A leucine on one of the target's helices sat in the middle of this site, ringed by side chains from the binder. The target was sirohydrochlorin chelatase from Campylobacterales, and the binder was a helical miniprotein of 94 residues. Every structure and binding effect you will meet here was computed, and none was measured.

Here is the target: MDKKIGIILVAHGSKHKKSNDEFIQLCDSIRVENLDKFDFIEHAFLEFEEPTIEMAIKSVHERSIDNVSVYPYFLNSGKHVSVDLPFIISEVETLYPSMKIELLNHFGSSKSILSIISSDLEAVL

And here is the starting binder: NNNMSIEELVERIKEIAEEIKAILSKEPDLRRRRAVFNKIVEINKFIAQMEEKGASKELIERVKAIRDEAIDSFFKWIARLRKKLRREGLLPLQ

Folding the sequences together gives this model.
């Protein structure tokens, strides 16, 4: 029996539409690439744009998905990663007691980040 | 063991949901945010009591639907609160 797994990809959000659209396009590509692995993949913004993290989690709940992983699309572990996201997740888990919401390590902490940067830098040679 | 019957718990949940609706009809602010959060927590405590007392799955699903509608309204209302605090220079998130 397979557990349903939801993924929420979170960015800070921006008043600049292009920045938000770039993230949304990336999230759409991630969704297409992973159609057979996860039951729900959606984007959210911490500030400036919708959906909010709360709205995205509510959408997962409406699909009867109780296991959710939140992936912070942040380069650094500033206040948003270390304080704001854990606080929001804790509150939402309190409101939806059936849900388990895991905060994943942020993008910038990935062990692959060195390889990505090194590969991109090779274009200079 | 508390003294409320399943029927009394259902009625209390409905009353709290109406109290939440009344608060959410007002301007968003941080004090009202905390009040609504605590009321939803109270609904969850009553649902847990209904489960302990053996309420039917159908009845539990109905009261959870009442809670979930309140939560949906609350999340939309919080989004408006964040916009208001940002505009006023009071937003704690940076």
């Amino acid at each position: 029996m397979d557990k349903k797994i939801g993924i929420i990809l979170v960015a800070h959000g921006s008043k600049h539409k292009k920045s938000n659209d770039e993230f949304i396009q990336l999230c759409d590509s991630i969704r297409v690439e992973n159609l057979d692995k996860f039951d729900f993949i959606e984007h959210a913004f911490l500030e400036f744009e919708e959906p909010t993290i709360e709205m995205a989690i509510k959408s997962v709940h409406e699909r009867s998905i109780d296991n959710v992983s939140v992936y912070p699309y942040f380069l650094n572990s500033g206040k948003h990663v270390s304080v704001d996201l854990p606080f929001i997740i804790s509150e939402v888990e309190t409101l939806y007691p059936s849900m388990k919401i895991e905060l994943l390590n942020h993008f910038g902490s990935s062990k692959s980040i060195l390889s990505i940067i090194s590969s991109d830098l090779e274009a200079v040679l | 063991n508390n003294n409320m019957s399943i029927e009394e718990l259902v009625e209390r949940i409905k009353e709290i949901a109406e109290e939440i609706k009344a608060i959410l009809s007002k301007e968003p602010d941080l004090r009202r945010r905390r009040a609504v959060f605590n009321k939803i927590v109270e609904i969850n405590k009553f649902i847990a009591q209904m489960e302990e007392k053996g309420a039917s799955k159908e009845l539990i699903e109905r009261v959870k639907a009442i809670r979930d509608e309140a939560i949906d309204s609350f999340f939309k209302w919080i989004a408006r609160l964040r916009k208001k605090l940002r505009r006023e220079g009071l937003l704690p998130l940076q």

That leucine was the target's Leu95, and the binder's second and third helices lay against it. Each design was compared with the template, meaning the best binder up to that point.

We begin at the binder's tail, with glutamine 94 to glutamate. The glutamine had no lasting contact with the target. For binding, the mutation was predicted to be strongly detrimental. The glutamate found no partner either, and the binder's neighbouring Leu93 lost its contact with target Asp84. Perhaps the added negative charge pushed the tail away from that aspartate.

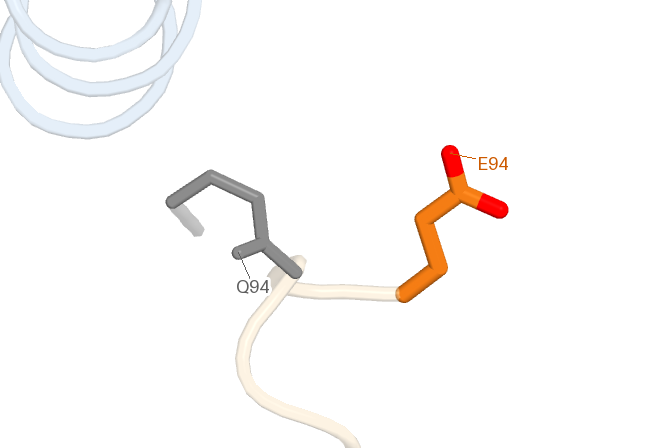
Glutamine 94 to glutamate, with the old side chain gray and the new one orange; target residues, blue in these close-ups, are too distant to appear. Throughout, dashed lines are the polar contacts of just the one model drawn; the text goes by what most predictions agree on, which may be fewer bonds.

Next came phenylalanine 75 to tyrosine, on the third helix. This ring lay among target Glu54, Lys58, Val92, Leu95 and Tyr96. The variant showed much poorer predicted binding. It could not be placed reliably on the target, possibly because the added hydroxyl had neither room nor a hydrogen-bonding partner.

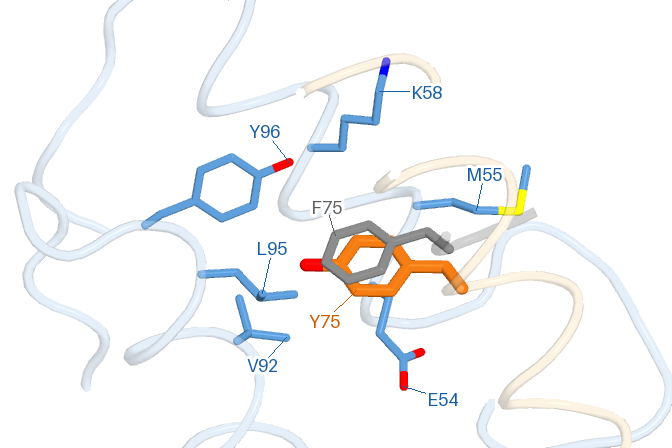
Phenylalanine 75 to tyrosine, among target Glu54, Met55, Lys58, Val92, Leu95 and Tyr96.

On the second helix, the mutation was phenylalanine 37 to leucine. The phenylalanine rested against target Glu91, Thr94 and Leu95. This was expected to leave the binder far less able to bind, and no dependable complex emerged. Leucine is also hydrophobic, so the broad, flat ring was probably what suited this helical surface.

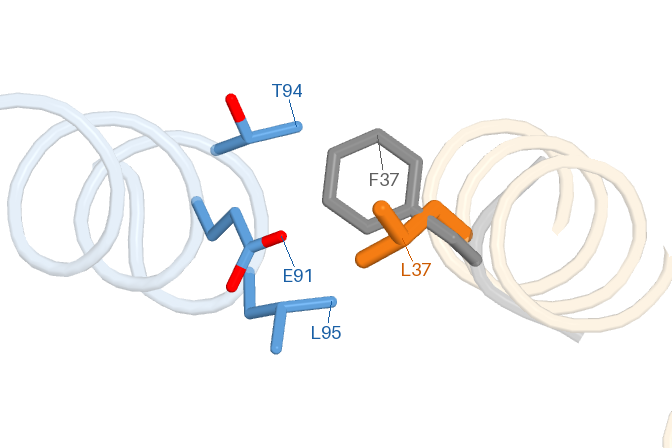
Phenylalanine 37 to leucine, beside target Glu91, Thr94 and Leu95.

Further along that helix came asparagine 44 to aspartate. The asparagine hydrogen-bonded to the backbone of target Thr94 and Leu95 and leaned on Pro97. The computed outlook was sharply negative, and the binder's position became uncertain. Think about the end of a helix, where backbone carbonyls are exposed: asparagine can donate hydrogen bonds to them, while aspartate would probably be repelled.

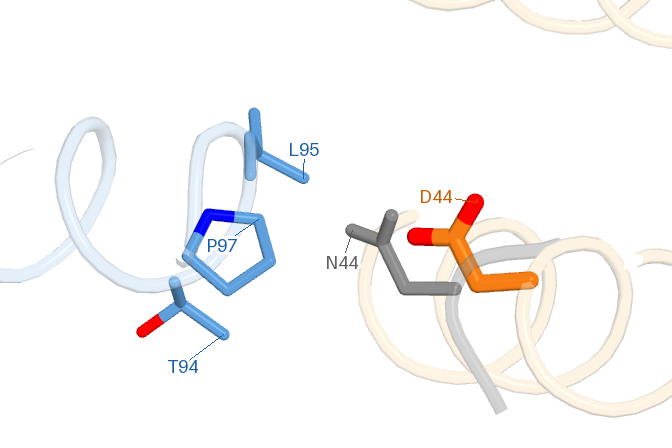
Asparagine 44 to aspartate, near target Thr94, Leu95 and Pro97.

Back in the tail, we had leucine 93 to phenylalanine. The leucine touched only target Asp84. As far as binding went, the mutation was predicted to be highly beneficial. The ring kept Asp84 and also reached target Leu46, Glu47, His80 and Ile88. It seemed to fill a partly hydrophobic hollow, giving the tail an anchor of its own. This design became the template.

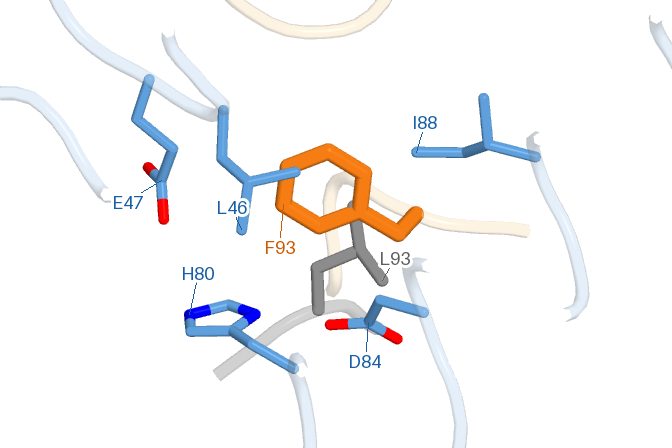
Leucine 93 to phenylalanine, with target Leu46, Glu47, His80, Asp84 and Ile88.

Then came arginine 62 to glutamate, at a third-helix position that did not engage the target. For binding, this was modelled as neutral. The glutamate also stayed clear, which likely explains why reversing the charge mattered so little. The template stayed as it was.

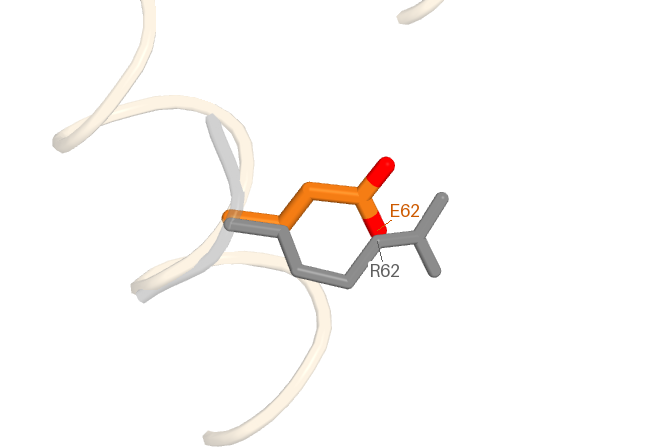
Arginine 62 to glutamate, with no target residue in range.

Now consider phenylalanine 93 to lysine, replacing the ring that sat against target Leu46, Glu47, His80, Asp84 and Ile88. The variant showed far poorer computed binding and had no trustworthy placement. You might have expected the two acids to welcome a lysine, but any such attraction apparently could not replace the ring's packing.

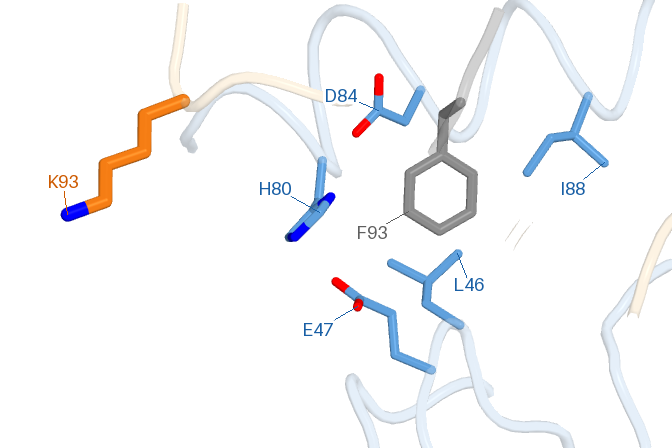
Phenylalanine 93 to lysine, with target Leu46, Glu47, His80, Asp84 and Ile88.

The next design carried asparagine 44 to histidine. In this template, the asparagine bonded to the backbone of target Leu95 and touched Pro97. The binder was predicted to be much less able to bind, and its docking was unresolved. Histidine can donate a hydrogen bond, but its bulkier ring presumably could not do so from the same spot.

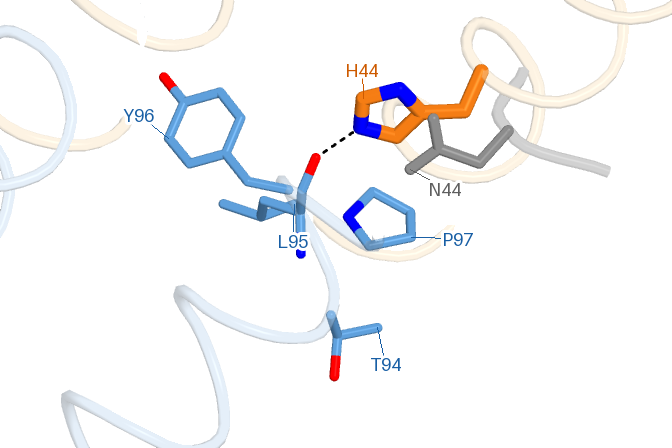
Asparagine 44 to histidine, near target Thr94, Leu95, Tyr96 and Pro97.

At the last residue of the chain came glutamine 94 to methionine. The glutamine now just grazed target Phe87. The predicted outlook was neutral, and the template was kept. Methionine grazed the same ring and seemed to gain nothing from being greasier. Unlike the earlier glutamate, it brought no charge.

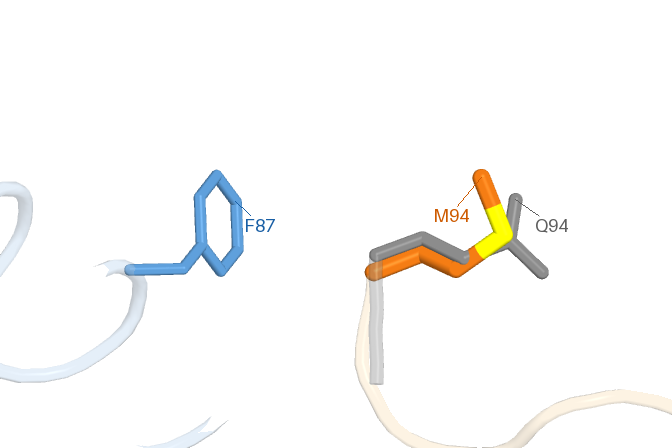
Glutamine 94 to methionine, beside target Phe87.

One residue back was phenylalanine 93 to tyrosine, altering the ring held between the target's Leu46 and Glu47 and its His80, Asp84 and Ile88. As far as binding went, this was computed to be very detrimental. The tyrosine held no stable contact with the target. The hollow probably could not accommodate a hydroxyl at the ring's tip.

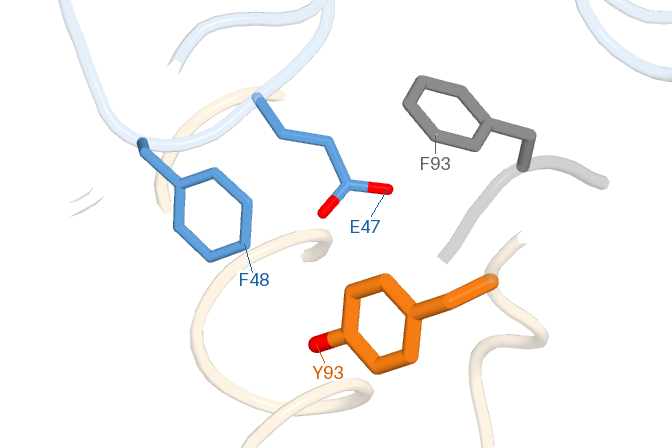
Phenylalanine 93 to tyrosine, with target Glu47 and Phe48.

On the third helix, we then had arginine 67 to tyrosine. The arginine lightly brushed target His61, Leu95, Tyr96 and Pro97. For binding, the mutation was predicted to be markedly detrimental. The tyrosine did hydrogen-bond to the backbone of Leu95, but the binder shifted. Its Asn44 lost both that backbone and Pro97, and its Phe75 lost target Val92. The new bond seems to have cost more than it gave.

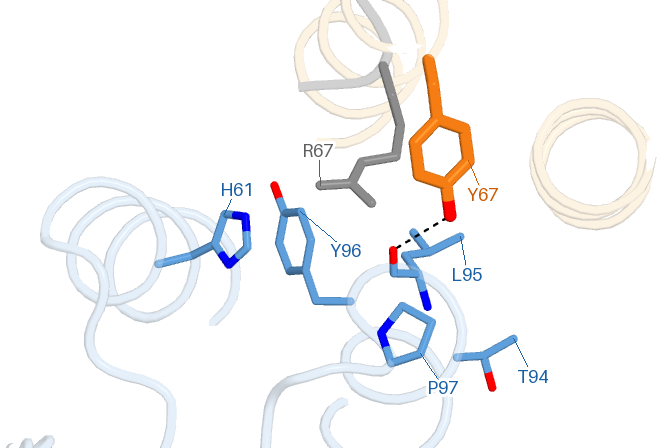
Arginine 67 to tyrosine, near target His61, Thr94, Leu95, Tyr96 and Pro97.

Phenylalanine 75 to tyrosine came up again, now with Phe93 in the binder's tail. The original ring still touched target Glu54, Lys58, Val92, Leu95 and Tyr96. The variant showed much weaker predicted binding, with no credible arrangement on the target. The tail anchor apparently could not make up for a hydroxyl here.

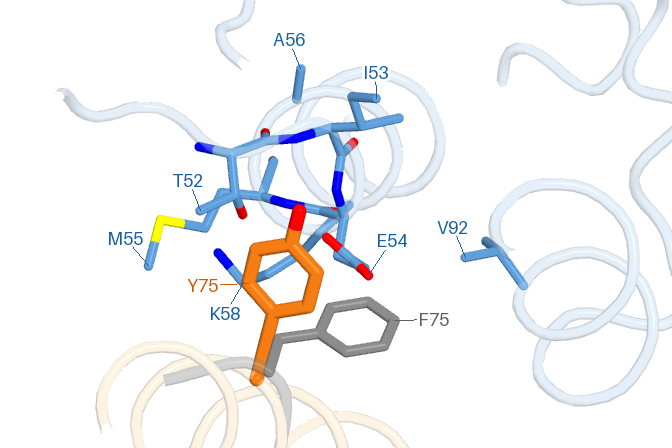
Phenylalanine 75 to tyrosine, with target residues including Glu54, Met55, Lys58 and Val92.

A turn away was isoleucine 71 to glutamine. The isoleucine pressed against target Leu95 and Tyr96. This was expected to leave the binder far less able to bind, and the complex was poorly defined. Burying a polar amide against those side chains would probably cost it its water without offering partners in return.

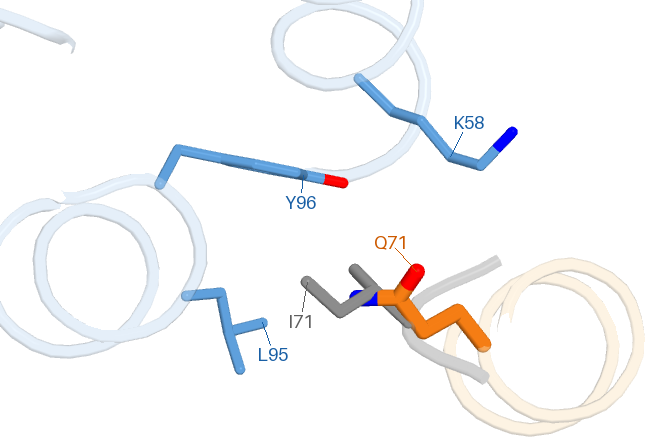
Isoleucine 71 to glutamine, facing target Lys58, Leu95 and Tyr96.

Then came phenylalanine 75 to methionine, in that same cleft formed by target Glu54, Lys58, Val92, Leu95 and Tyr96. The modelled outlook was strongly negative, and the binder found no convincing position. A flexible hydrophobic chain did not stand in for the ring. Together with the tyrosine designs, this suggested a close fit to phenylalanine's shape.

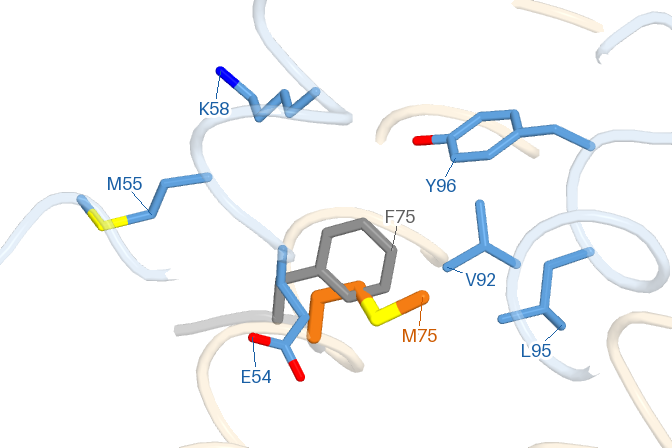
Phenylalanine 75 to methionine, among target Glu54, Met55, Lys58, Val92, Leu95 and Tyr96.

Nearby was aspartate 72 to glycine. The aspartate lay against target Lys58 and formed a salt bridge with it. As far as binding went, the mutation was predicted to be beneficial. Glycine made only a glancing contact with the lysine, and it usually destabilizes helices, so the contacts did not explain the gain. The aspartate may have crowded the lysine, but that is a guess. This design became the template.

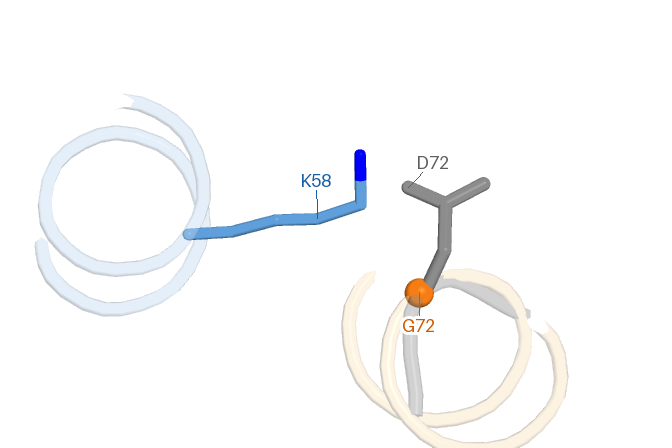
Aspartate 72 to glycine, opposite target Lys58.

Earlier in that helix came glutamate 61 to alanine, where the glutamate had no regular partner on the target. For binding, this was computed to be neutral. Alanine had none either, so the position probably lay outside the interface. The mutation was not kept.

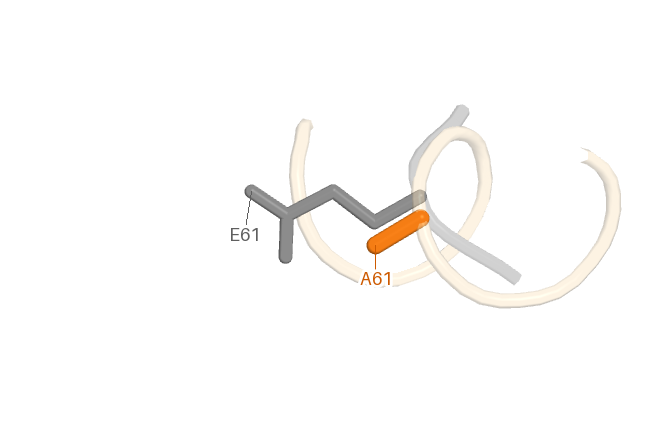
Glutamate 61 to alanine, with no target residue nearby.

The next design had phenylalanine 74 to valine. This ring touched just target Leu95. The variant showed much poorer predicted binding and could not be docked with any certainty. Valine was probably too short to cover the leucine, and it is also less comfortable in a helix.

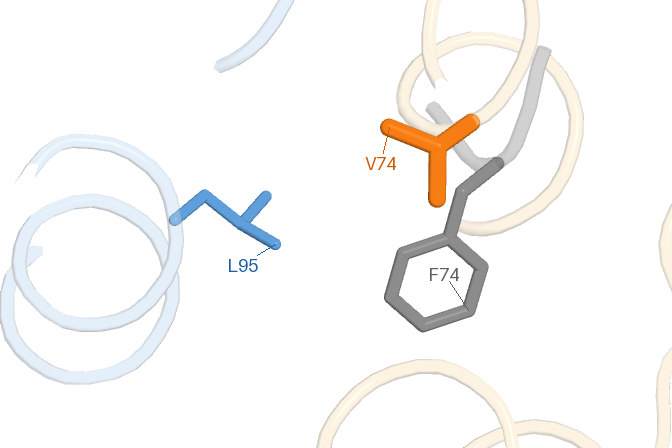
Phenylalanine 74 to valine, beside target Leu95.

On the second helix came arginine 33 to lysine. The arginine formed a salt bridge with target Glu91. The mutation was expected to leave the binder about as able to bind as before. Lysine kept the bridge, suggesting that either positive group would serve. The template retained its arginine.

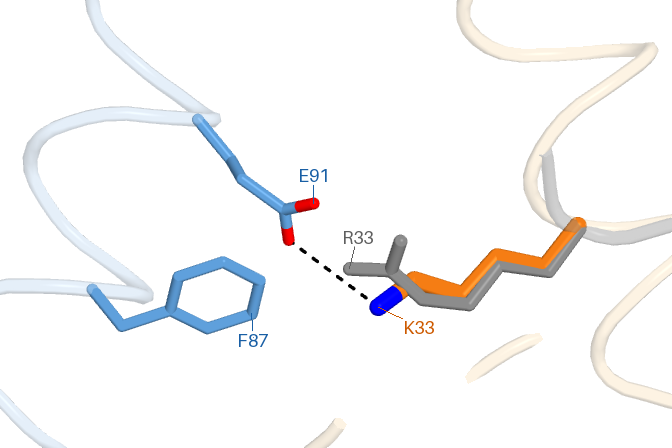
Arginine 33 to lysine, with target Phe87 and Glu91.

We turn to glutamate 52 to alanine, on the same helix, where the glutamate made no persistent contact with the target. The predicted outlook was neutral. Alanine likewise stayed out of reach, so there was presumably little to gain or lose, and the template stood.

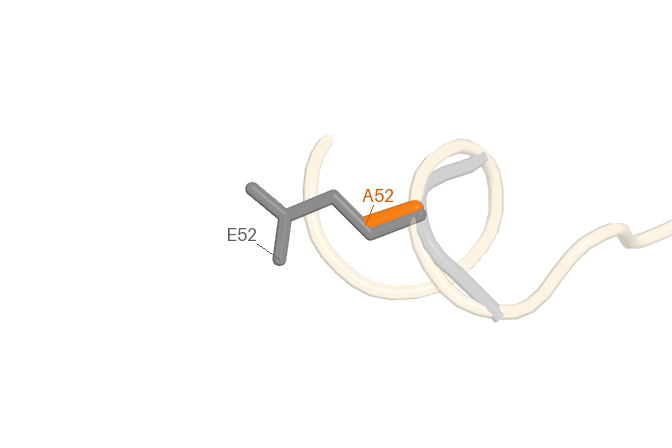
Glutamate 52 to alanine, with no target residue close enough to draw.

That completed the series. The best design carried two mutations, leucine 93 to phenylalanine and aspartate 72 to glycine. It was predicted to bind far better than the starting binder, and its interface was modelled with confidence.

Here is its sequence: NNNMSIEELVERIKEIAEEIKAILSKEPDLRRRRAVFNKIVEINKFIAQMEEKGASKELIERVKAIRDEAIGSFFKWIARLRKKLRREGLLPFQ

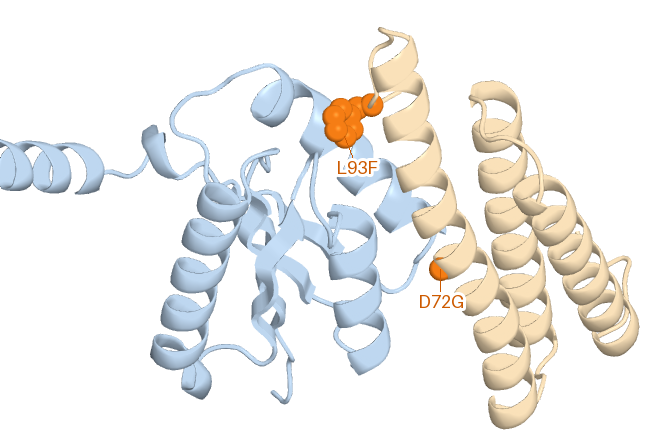
The final complex, with the target pale blue, the binder pale orange and the mutated positions shown as orange spheres.

So what did this target want? Above all, the predictions favored close hydrophobic packing around its Leu95, supplied by the binder's Phe37, Ile40, Ile71, Phe74 and Phe75. Ile40 went untested, but the smaller, more flexible or more polar replacements tried at the others all fared badly. The predictions also favored a small neutral hydrogen-bond donor, Asn44, facing the backbone at the end of the target's helix, and a phenylalanine at binder position 93, against target Leu46, Glu47, His80, Asp84 and Ile88.

Around the rim, either arginine or lysine at binder position 33 suited target Glu91, while glycine was preferred to aspartate at position 72 despite the lost salt bridge. The binder's Asp68, Arg82 and Arg86 paired with target His61, Glu54 and Glu47 respectively, though their worth was never tested. Binder positions 52, 61 and 62 tolerated the changes tried.

What the predictions advised against was a hydroxyl on the rings at binder positions 75 and 93, a lysine at 93, a negative charge at 44 or 94, a histidine at 44, and a tyrosine at 67, whose new hydrogen bond came at the expense of the fit already in place.